# Side-chain requirements for a nanobody against a Leptospira metal-binding protein

A protein surface that mixes exposed charges with nonpolar side chains poses two chemical problems at once. Its hydrocarbon is favorably shielded from water, but any carboxylate covered along with it needs new hydrogen-bond partners. The site considered here, on a metal-binding protein from Leptospira, presents such a mixture, largely on loops and adjoining helices.

The target sequence, which may be a single domain of the protein, is: MNLISLFQRRKEGQIQNVESVSADWEEAIFICSKCAMKISGETNGRRTRLKSELKDALRLEGILGVKVLEVSCLDVCERNRIAIGSSINSKLSKNILLSPPGISGKKLLPIIFPDRFKS

The starting nanobody (VHH) sequence is: EVQLVESGGGVVQPGGSLRLSCAASGFTLSKFPMSWVRQAPGKGPEWVSSIFASGSFAMYADSVKGRFTISRDNSKNTLYLQMNSLRPEDTALYYCAKDSFGGNRFERSSQGTLVTVSS

Predicted structure:
Amino acid sequence: MNLISLFQRRKEGQIQNVESVSADWEEAIFICSKCAMKISGETNGRRTRLKSELKDALRLEGILGVKVLEVSCLDVCERNRIAIGSSINSKLSKNILLSPPGISGKKLLPIIFPDRFKS
Amino acid sequence: EVQLVESGGGVVQPGGSLRLSCAASGFTLSKFPMSWVRQAPGKGPEWVSSIFASGSFAMYADSVKGRFTISRDNSKNTLYLQMNSLRPEDTALYYCAKDSFGGNRFERSSQGTLVTVSS
């Protein structure tokens, strides 16, 4: 497929259709930023500590195809807990995780990935 | 060239044990999560077990939990599956794969090793 053909295809679909592109990820982890903002040390005002912790753990363990995203609300709020959702967890268990403050990405990562016999 | 070579399969009676090996060449095993996948005659591939790159966490399908143990020896660039208390339904072609938790997670790139459990 040449470059001109690609541009023509995009132009023709732009007005009438929702366009799609391929992503380099298949699963996502969502961190409630509002939960983190209520807990000392869990945010620097713009980024959560957990985003860095989870990205570092994913890199260390060689896990590809997982995006870590901060969202403002997951509709679950508990005191002294940070709500975490995932496309992996929600497909299997439909649960929101309630993380304690200070948890490392290394400890949290296995809990996020599904284990059908864990409970 | 990236290669995975499985060994250790064979014929065993129910209740027996086998240890499968997966020798990797052309890449550093310790940088990737690894998985065992099996395919029974006339069935699609079935995920069996996965292990994080560091070896810090292992996951198992419900059907094998408590009986199978995945491990890795990163100094030998080799992955293992210890299979105990084998059952006729464990009969399958077993193969290992790099596991990105996305993309072609179950795509076979090796021949595998056949395990037959029969009385």
């Amino acid at each position: 497929m040449n470059l001109i053909s690609l541009f023509q295809r995009r132009k023709e679909g732009q007005i009438q259709n929702v366009e799609s592109v391929s992503a380099d990820w298949e699963e996502a982890i969502f961190i409630c930023s509002k939960c983190a903002m209520k807990i000392s040390g869990e945010t620097n005002g713009r980024r959560t500590r957990l985003k860095s912790e989870l990205k570092d753990a994913l890199r260390l363990e060689g896990i590809l195809g997982v995006k870590v995203l901060e969202v403002s609300c997951l509709d679950v709020c508990e005191r002294n807990r940070i709500a975490i959702g995932s496309s992996i967890n929600s497909k299997l268990s439909k649960n929101i995780l309630l993380s304690p403050p200070g948890i490392s990405g290394k400890k949290l990562l296995p809990i996020i990935f599904p284990d059908r016999f864990k409970s | 060239e990236v290669q995975l070579v499985e060994s250790g399969g064979g014929v065993v009676q129910p209740g027996g044990s086998l240890r499968l090996s997966c020798a990797a060449s052309g890449f550093t095993l310790s940088k990737f999560p690894m998985s065992w996948v099996r395919q029974a005659p006339g069935k699609g591939p079935e995920w069996v077990s996965s292990i994080f790159a560091s070896g810090s966490f292992a996951m198992y399908a419900d059907s094998v939990k408590g009986r199978f143990t995945i491990s890795r020896d990163n100094s030998k660039n080799t992955l293992y599956l210890q299979m105990n208390s084998l059952r006729p339904e464990d009969t399958a072609l077993y193969y290992c794969a790099k596991d990105s938790f996305g993309g072609n997670r179950f795509e076979r790139s090796s021949q595998g090793t056949l395990v037959t459990v029969s009385s």

Residues are numbered sequentially along each chain, without an antibody numbering scheme. Nothing here is measured: the structures are predicted, and every effect on binding is a computational judgment of the modelled interface. Each design is compared with the reference, meaning the best design so far, which is initially the starting nanobody.

## The CDR1 and CDR2 face

The S54T design scores above the starting nanobody. Serine at this CDR2 position hydrogen-bonds to target E61, and threonine keeps those bonds while also resting against target L60 and E61. Its extra methyl group plausibly adds close contact without sacrificing the hydroxyl. Although hydrogen bonds from binder S100 to target L64 and from binder G103 to target E26 disappear, T54 is carried forward.

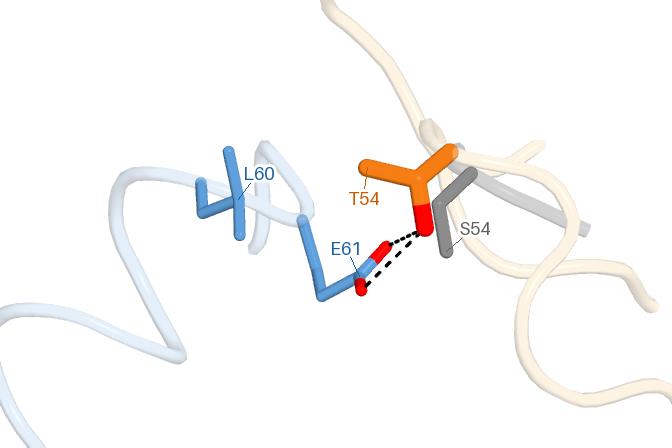
S54T beside target L60 and E61, with the old side chain in gray, the new one in orange and target residues in blue. Only one of the repeated predictions is pictured each time, with dashes for its possible hydrogen bonds; the text follows the consensus of the predictions, so the two can differ.

P33L/D99K scores far below the reference. Beforehand, binder P33 in CDR1 lies against target G62, and D99 in CDR3 grazes target F117. The variant cannot be placed reliably on the target, so the bulkier leucine, the charge reversal or both could be responsible.

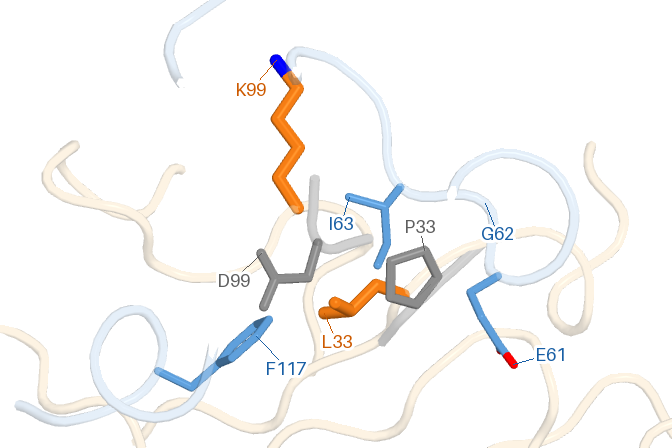
P33L/D99K overlaid on the reference pose, near target E61, G62, I63 and F117.

F32N/P33S/A53D also falls far below the reference, with no dependable binding geometry. Binder F32 only brushes target E61 and P33 meets target G62, whereas A53 sits against E61 and shares a main-chain hydrogen bond with it. An aspartate there might repel the glutamate, although this design does not isolate that effect.

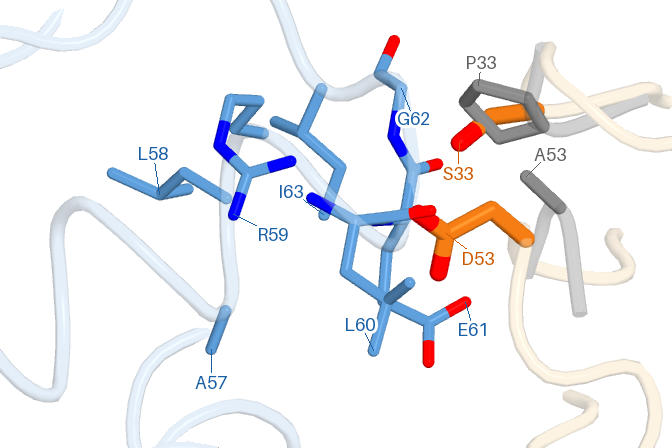
A53D and P33S on the reference pose, alongside target A57 through I63.

With P33L/A53G, the design again scores far below the reference, and its position is uncertain. Both mutations affect residues that face target E61 and G62. Removing proline's ring and introducing glycine could loosen the two loops, but neither change can be blamed separately.

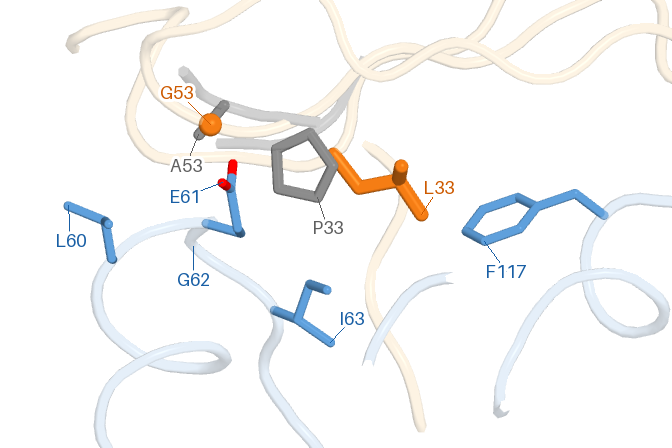
A53G/P33L on the reference pose, with target L60 through I63 and F117.

The single mutation T54N scores far below the reference. Threonine both touches target L60 and hydrogen-bonds to E61, while the asparagine variant yields no trustworthy complex. Since an amide can also donate hydrogen bonds, the position seems to depend on the size and geometry of a short hydroxyl side chain.

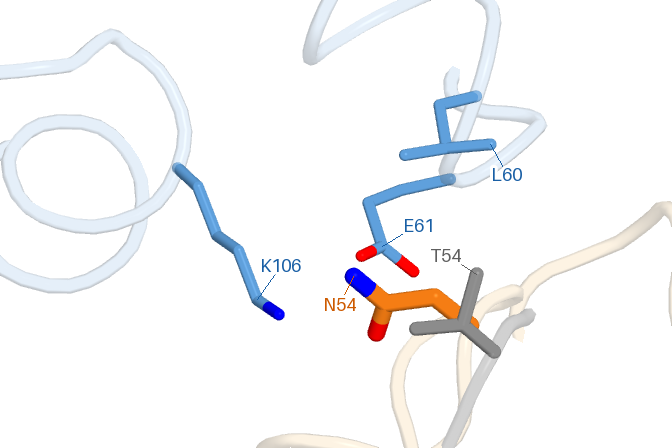
T54N on the reference pose, near target L60, E61 and K106.

## CDR3 and the edge of CDR2

F101I lands far below the reference. In the reference, this CDR3 phenylalanine lies among target I63, V66, I88, F113, R116 and F117; with isoleucine, the nanobody has no well-defined placement. A shorter, branched side chain probably cannot cover this mostly nonpolar patch as the ring does in this pose.

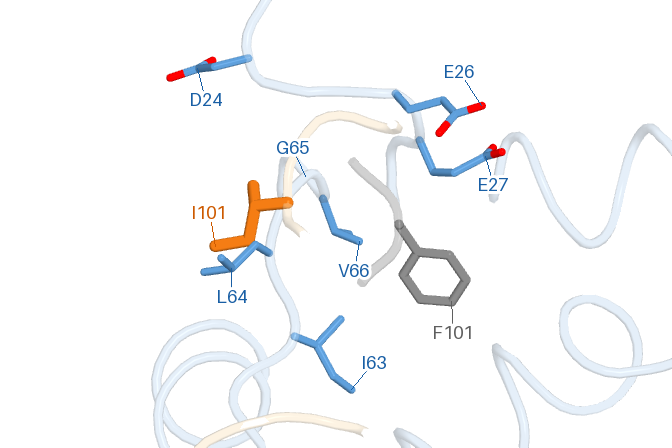
F101I on the reference pose, among target D24, E26, E27 and I63 through V66.

S100R/G102V scores above the reference, and both mutations are kept. The original serine and glycine make only glancing contact near target L64. Binder R100 now forms a salt bridge with target E26, and V102 leans against target E27. A close approach between the positive charges of binder R105 and target R116 also disappears. Better charge pairing and added contact are both reasonable explanations, and their shares are unknown.

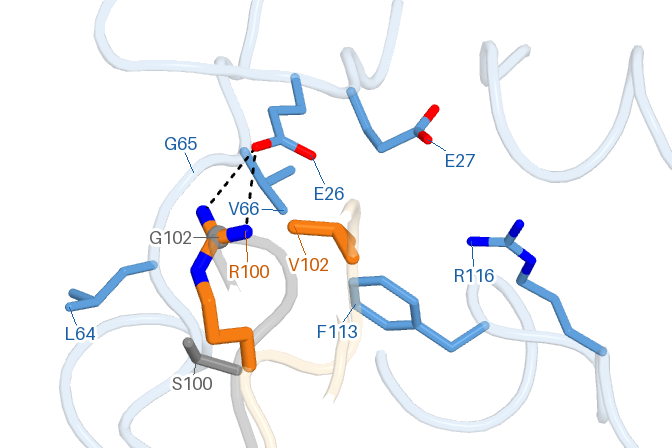
S100R/G102V near target E26, E27, L64 and R116, with the earlier binder overlaid on the new pose.

S56G scores far below the new reference. The CDR2 serine hydrogen-bonds to target E61, and the glycine variant has no reliable docked arrangement. Losing a hydroxyl may leave the carboxylate short of a partner, and glycine may also make the loop more flexible.

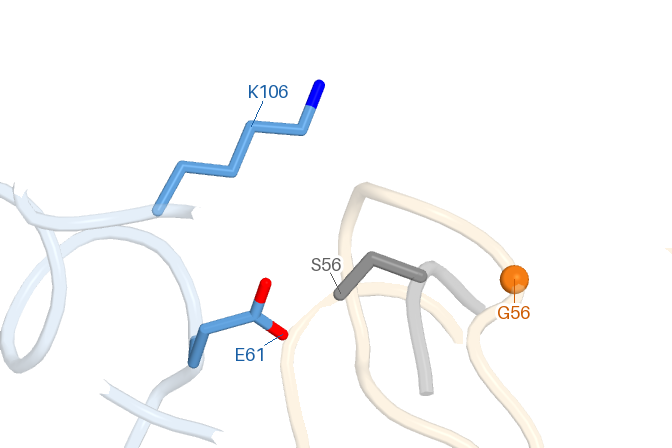
S56G with target E61 and K106.

V102T scores about level with the reference, so valine stays. Where valine contacts target E27, the similarly shaped threonine also reaches E26 and G65 and hydrogen-bonds to E26. The new bond may simply offset the cost of taking the polar groups out of water.

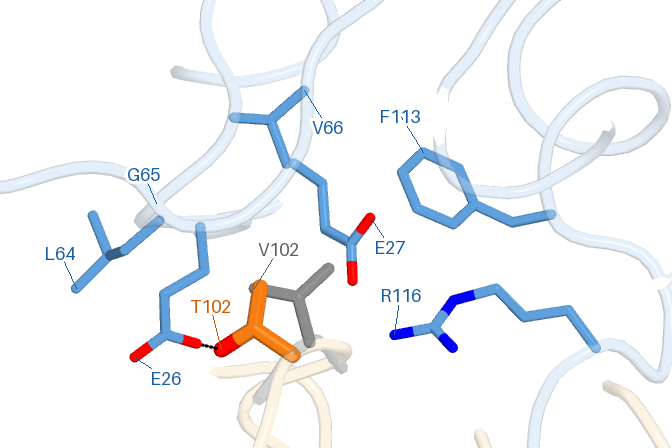
V102T with target residues including E26, E27 and G65.

## Main-chain contacts and the aromatic flank

On its own, P33S scores below the reference. Proline's contact with target G62 gives way to main-chain hydrogen bonds with E61 and G62 and a contact with I63, while binder F32 and K98 both meet target L64. These apparent gains do not explain the decline.

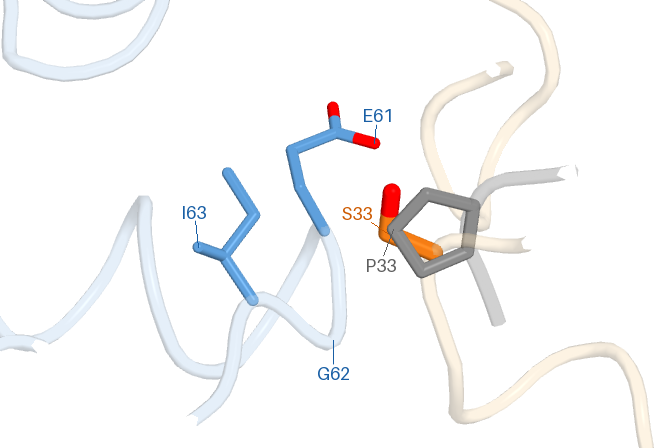
P33S beside target E61, G62 and I63.

The S56R/V102L design comes in far below the reference and lacks a credible pose. It replaces the serine bonded to target E61 and enlarges the valine next to target E27. Arginine complements glutamate in charge but may be too long for the serine's place; the leucine could also contribute.

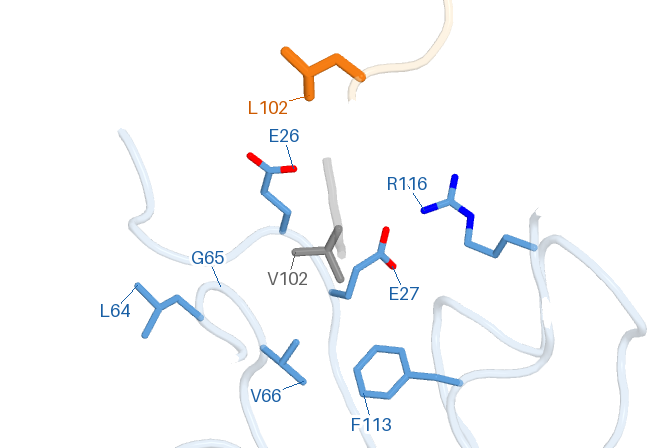
V102L on the reference pose, with target residues including E26, E27 and L64.

F52T/F57M/F101M scores below the reference. Binder F52 spans target E61, I63, L109 and P110, whereas threonine retains only E61, adding a hydrogen bond to it. Residue 57 moves from target P110 to L109, and residue 101 keeps target I63 but loses F113. Reduced nonpolar coverage is a likely cause, though it cannot be assigned to any one ring.

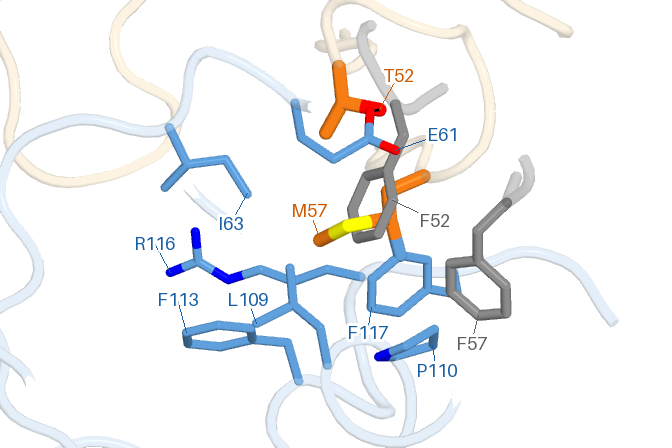
F52T and F57M with target residues including E61, I63, L109 and P110.

T54F/F57V scores far below the reference, and the prediction does not settle on a complex. A bulky ring replaces the threonine bonded to target E61, and a small branched side chain replaces the ring against target P110. Either change in shape could disrupt the CDR2 face.

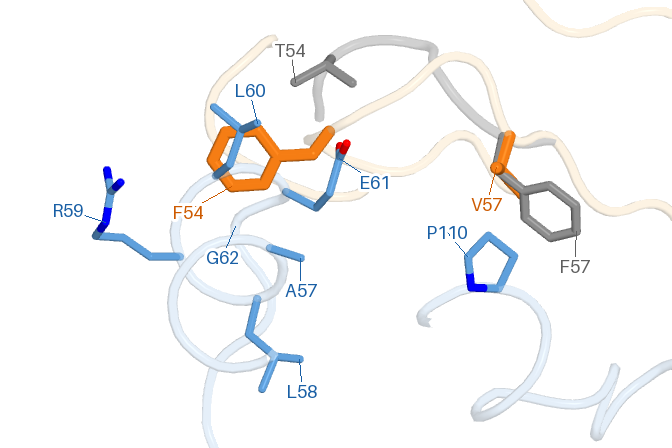
T54F/F57V on the reference pose, with target A57 through G62 and P110.

P33M scores above the reference and takes its place. Unlike proline, methionine has a backbone NH, and it trades the simple contact with target G62 for main-chain hydrogen bonds to E61 and G62 and a contact with I63. Elsewhere, binder M59 shifts from target D115 to F113, and binder R105 reaches target E26. Serine at position 33 has the same partners yet scores below proline, so the hydrogen bonds alone cannot be the reason. The longer nonpolar side chain may fit better against I63.

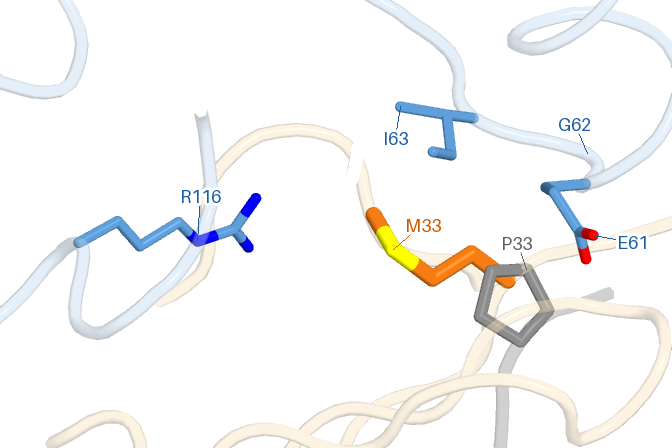
P33M with target E61, G62, I63 and R116.

F32H/A53S/F57I falls far below this reference, leaving the binding mode unresolved. The original residues lie against target L64, E61 and P110, respectively, and A53 also hydrogen-bonds to E61 through its main chain. Added polarity at 32 or 53 and loss of the ring at 57 are all possible causes.

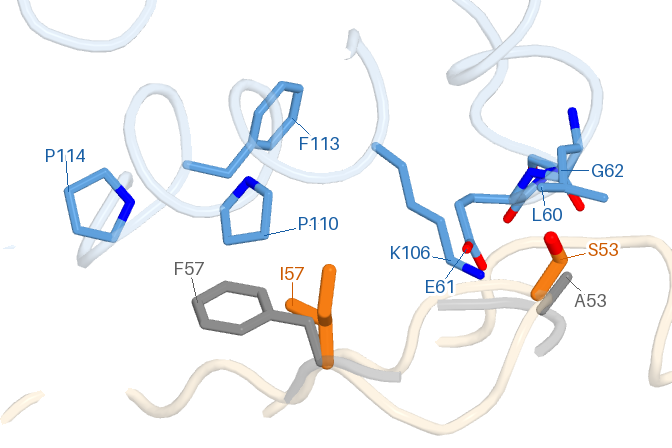
A53S and F57I on the reference pose, with target residues including E61, G62 and P110.

## Across the CDR2 and CDR3 surfaces

S50Y/R100N/V102D likewise scores far below the reference and cannot be positioned with confidence. Binder S50 has no consistent target partner and V102 now only skims target F117, but R100 contacts target L64 and pairs with E26. Removing a positive charge and adding a negative one near an acidic stretch is plausibly unfavorable, and tyrosine may add crowding.

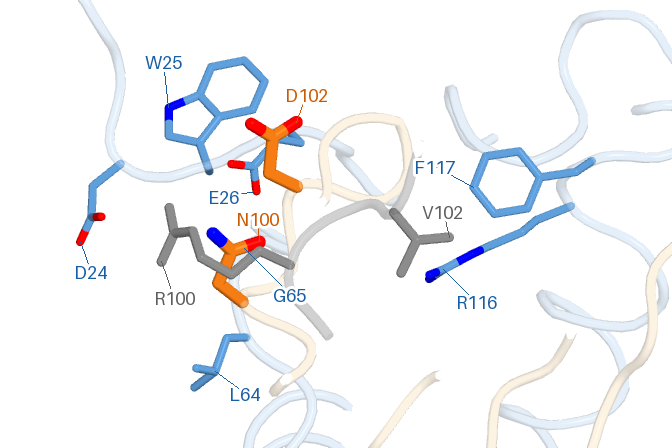
R100N and V102D on the reference pose, with target residues including D24, E26, L64 and F117.

F57T alone puts the design far below the reference. The phenylalanine rests on target P110, and no convincing complex is predicted with threonine. Aromatic faces stack well against proline rings, an interaction that a small polar side chain is unlikely to replace.

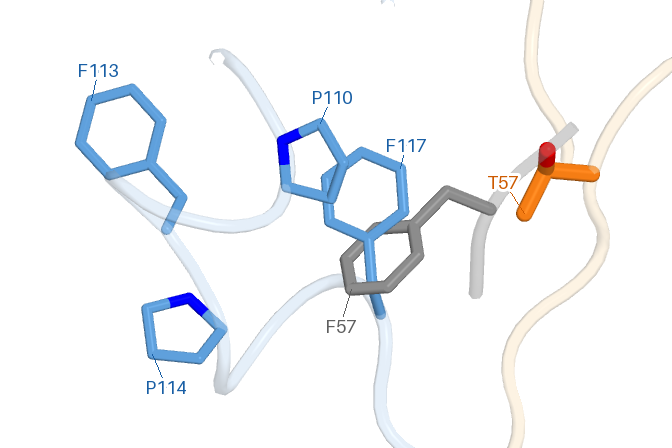
F57T near target P110, F113, P114 and F117.

T54R scores far below the reference. Arginine forms a salt bridge with target E61 but gives up threonine's contact with L60. Binder F52, F57 and M59 also lose target L109, P110 and F113, respectively, as both phenylalanines meet target F117 and F57 reaches target S119. Accommodating the long side chain appears to disturb more nonpolar contact than the salt bridge can repay.

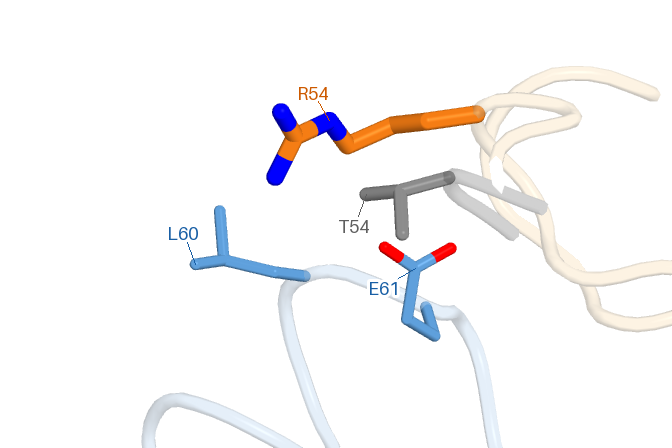
T54R beside target L60 and E61.

D99E/R100K/F101S scores above the reference and is retained, with the nanobody in a shifted pose. Where D99 scarcely reaches target L64, the longer glutamate lies along target I63 and L64, hydrogen-bonds to the L64 backbone and forms a salt bridge with target R116. Binder K100 loses arginine's bridge to target E26 and S101 loses the ring's contact with target V66, leaving both only lightly engaged.

In the new pose, binder M33 and S50 meet target F117, and binder D62 pairs with target K118. Contacts from binder M59, K65 and R105 to target F113, D115 and E26, respectively, are lost. This rearrangement may explain why F101 is dispensable here despite the F101I result, but no single mutation can be credited.

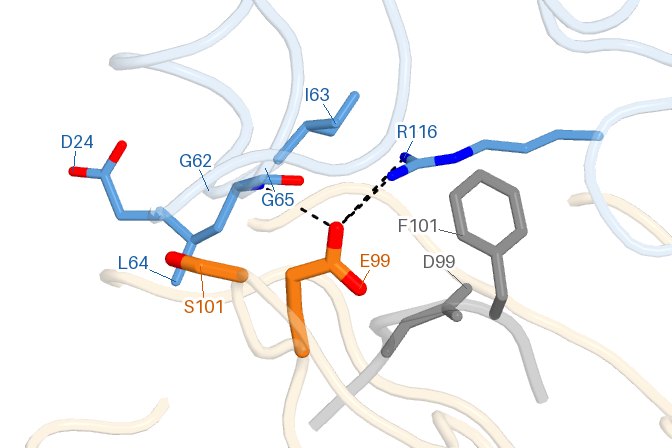
F101S and D99E near target D24, I63, L64 and R116, with the earlier binder overlaid on the new pose.

## The interface as a whole

The best design of the series carries P33M/S54T/D99E/R100K/F101S/G102V. It scores far above the starting nanobody, and its interface is predicted with confidence.

Its sequence is: EVQLVESGGGVVQPGGSLRLSCAASGFTLSKFMMSWVRQAPGKGPEWVSSIFATGSFAMYADSVKGRFTISRDNSKNTLYLQMNSLRPEDTALYYCAKEKSVGNRFERSSQGTLVTVSS

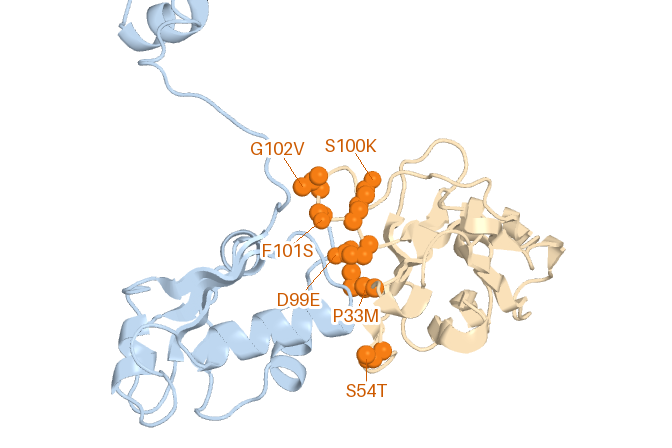
The whole final complex, with the target in pale blue, the binder in pale orange and side chains that differ from the start as orange spheres.

The predictions favor a binder that surrounds target E61 with small residues: A53 for main-chain bonding, and T54 and S56 for their hydroxyls. Beside them, they favor aromatic rings, with F52 across target I63, L109 and P110 and F57 on P110, although only F57 is tested alone. At binder position 33, methionine is preferred to proline or serine, combining a main-chain bond to target G62 with nonpolar contact to I63 and F117.

The preferences of CDR3 depend on the pose. In the best design, binder E99 links target L64 and R116, V102 covers target D24 through E26, G103 hydrogen-bonds to target E26, and R105 pairs with target E27. Binder W47, S50 and F106 gather around target F117. Threonine is tolerated at 102 in the earlier pose, and giving up F101 is favored only with accompanying changes at 99 and 100.

The predictions disfavor side chains larger than threonine at 54, glycine at 56 and small branched residues at 57. Less certainly, because the mutations come in groups, they disfavor aspartate at 53 or 102, near the target's own acidic residues. Above all, they favor close fit around target E61 and the neighboring nonpolar surface over an extra salt bridge or hydrogen bond gained at its expense.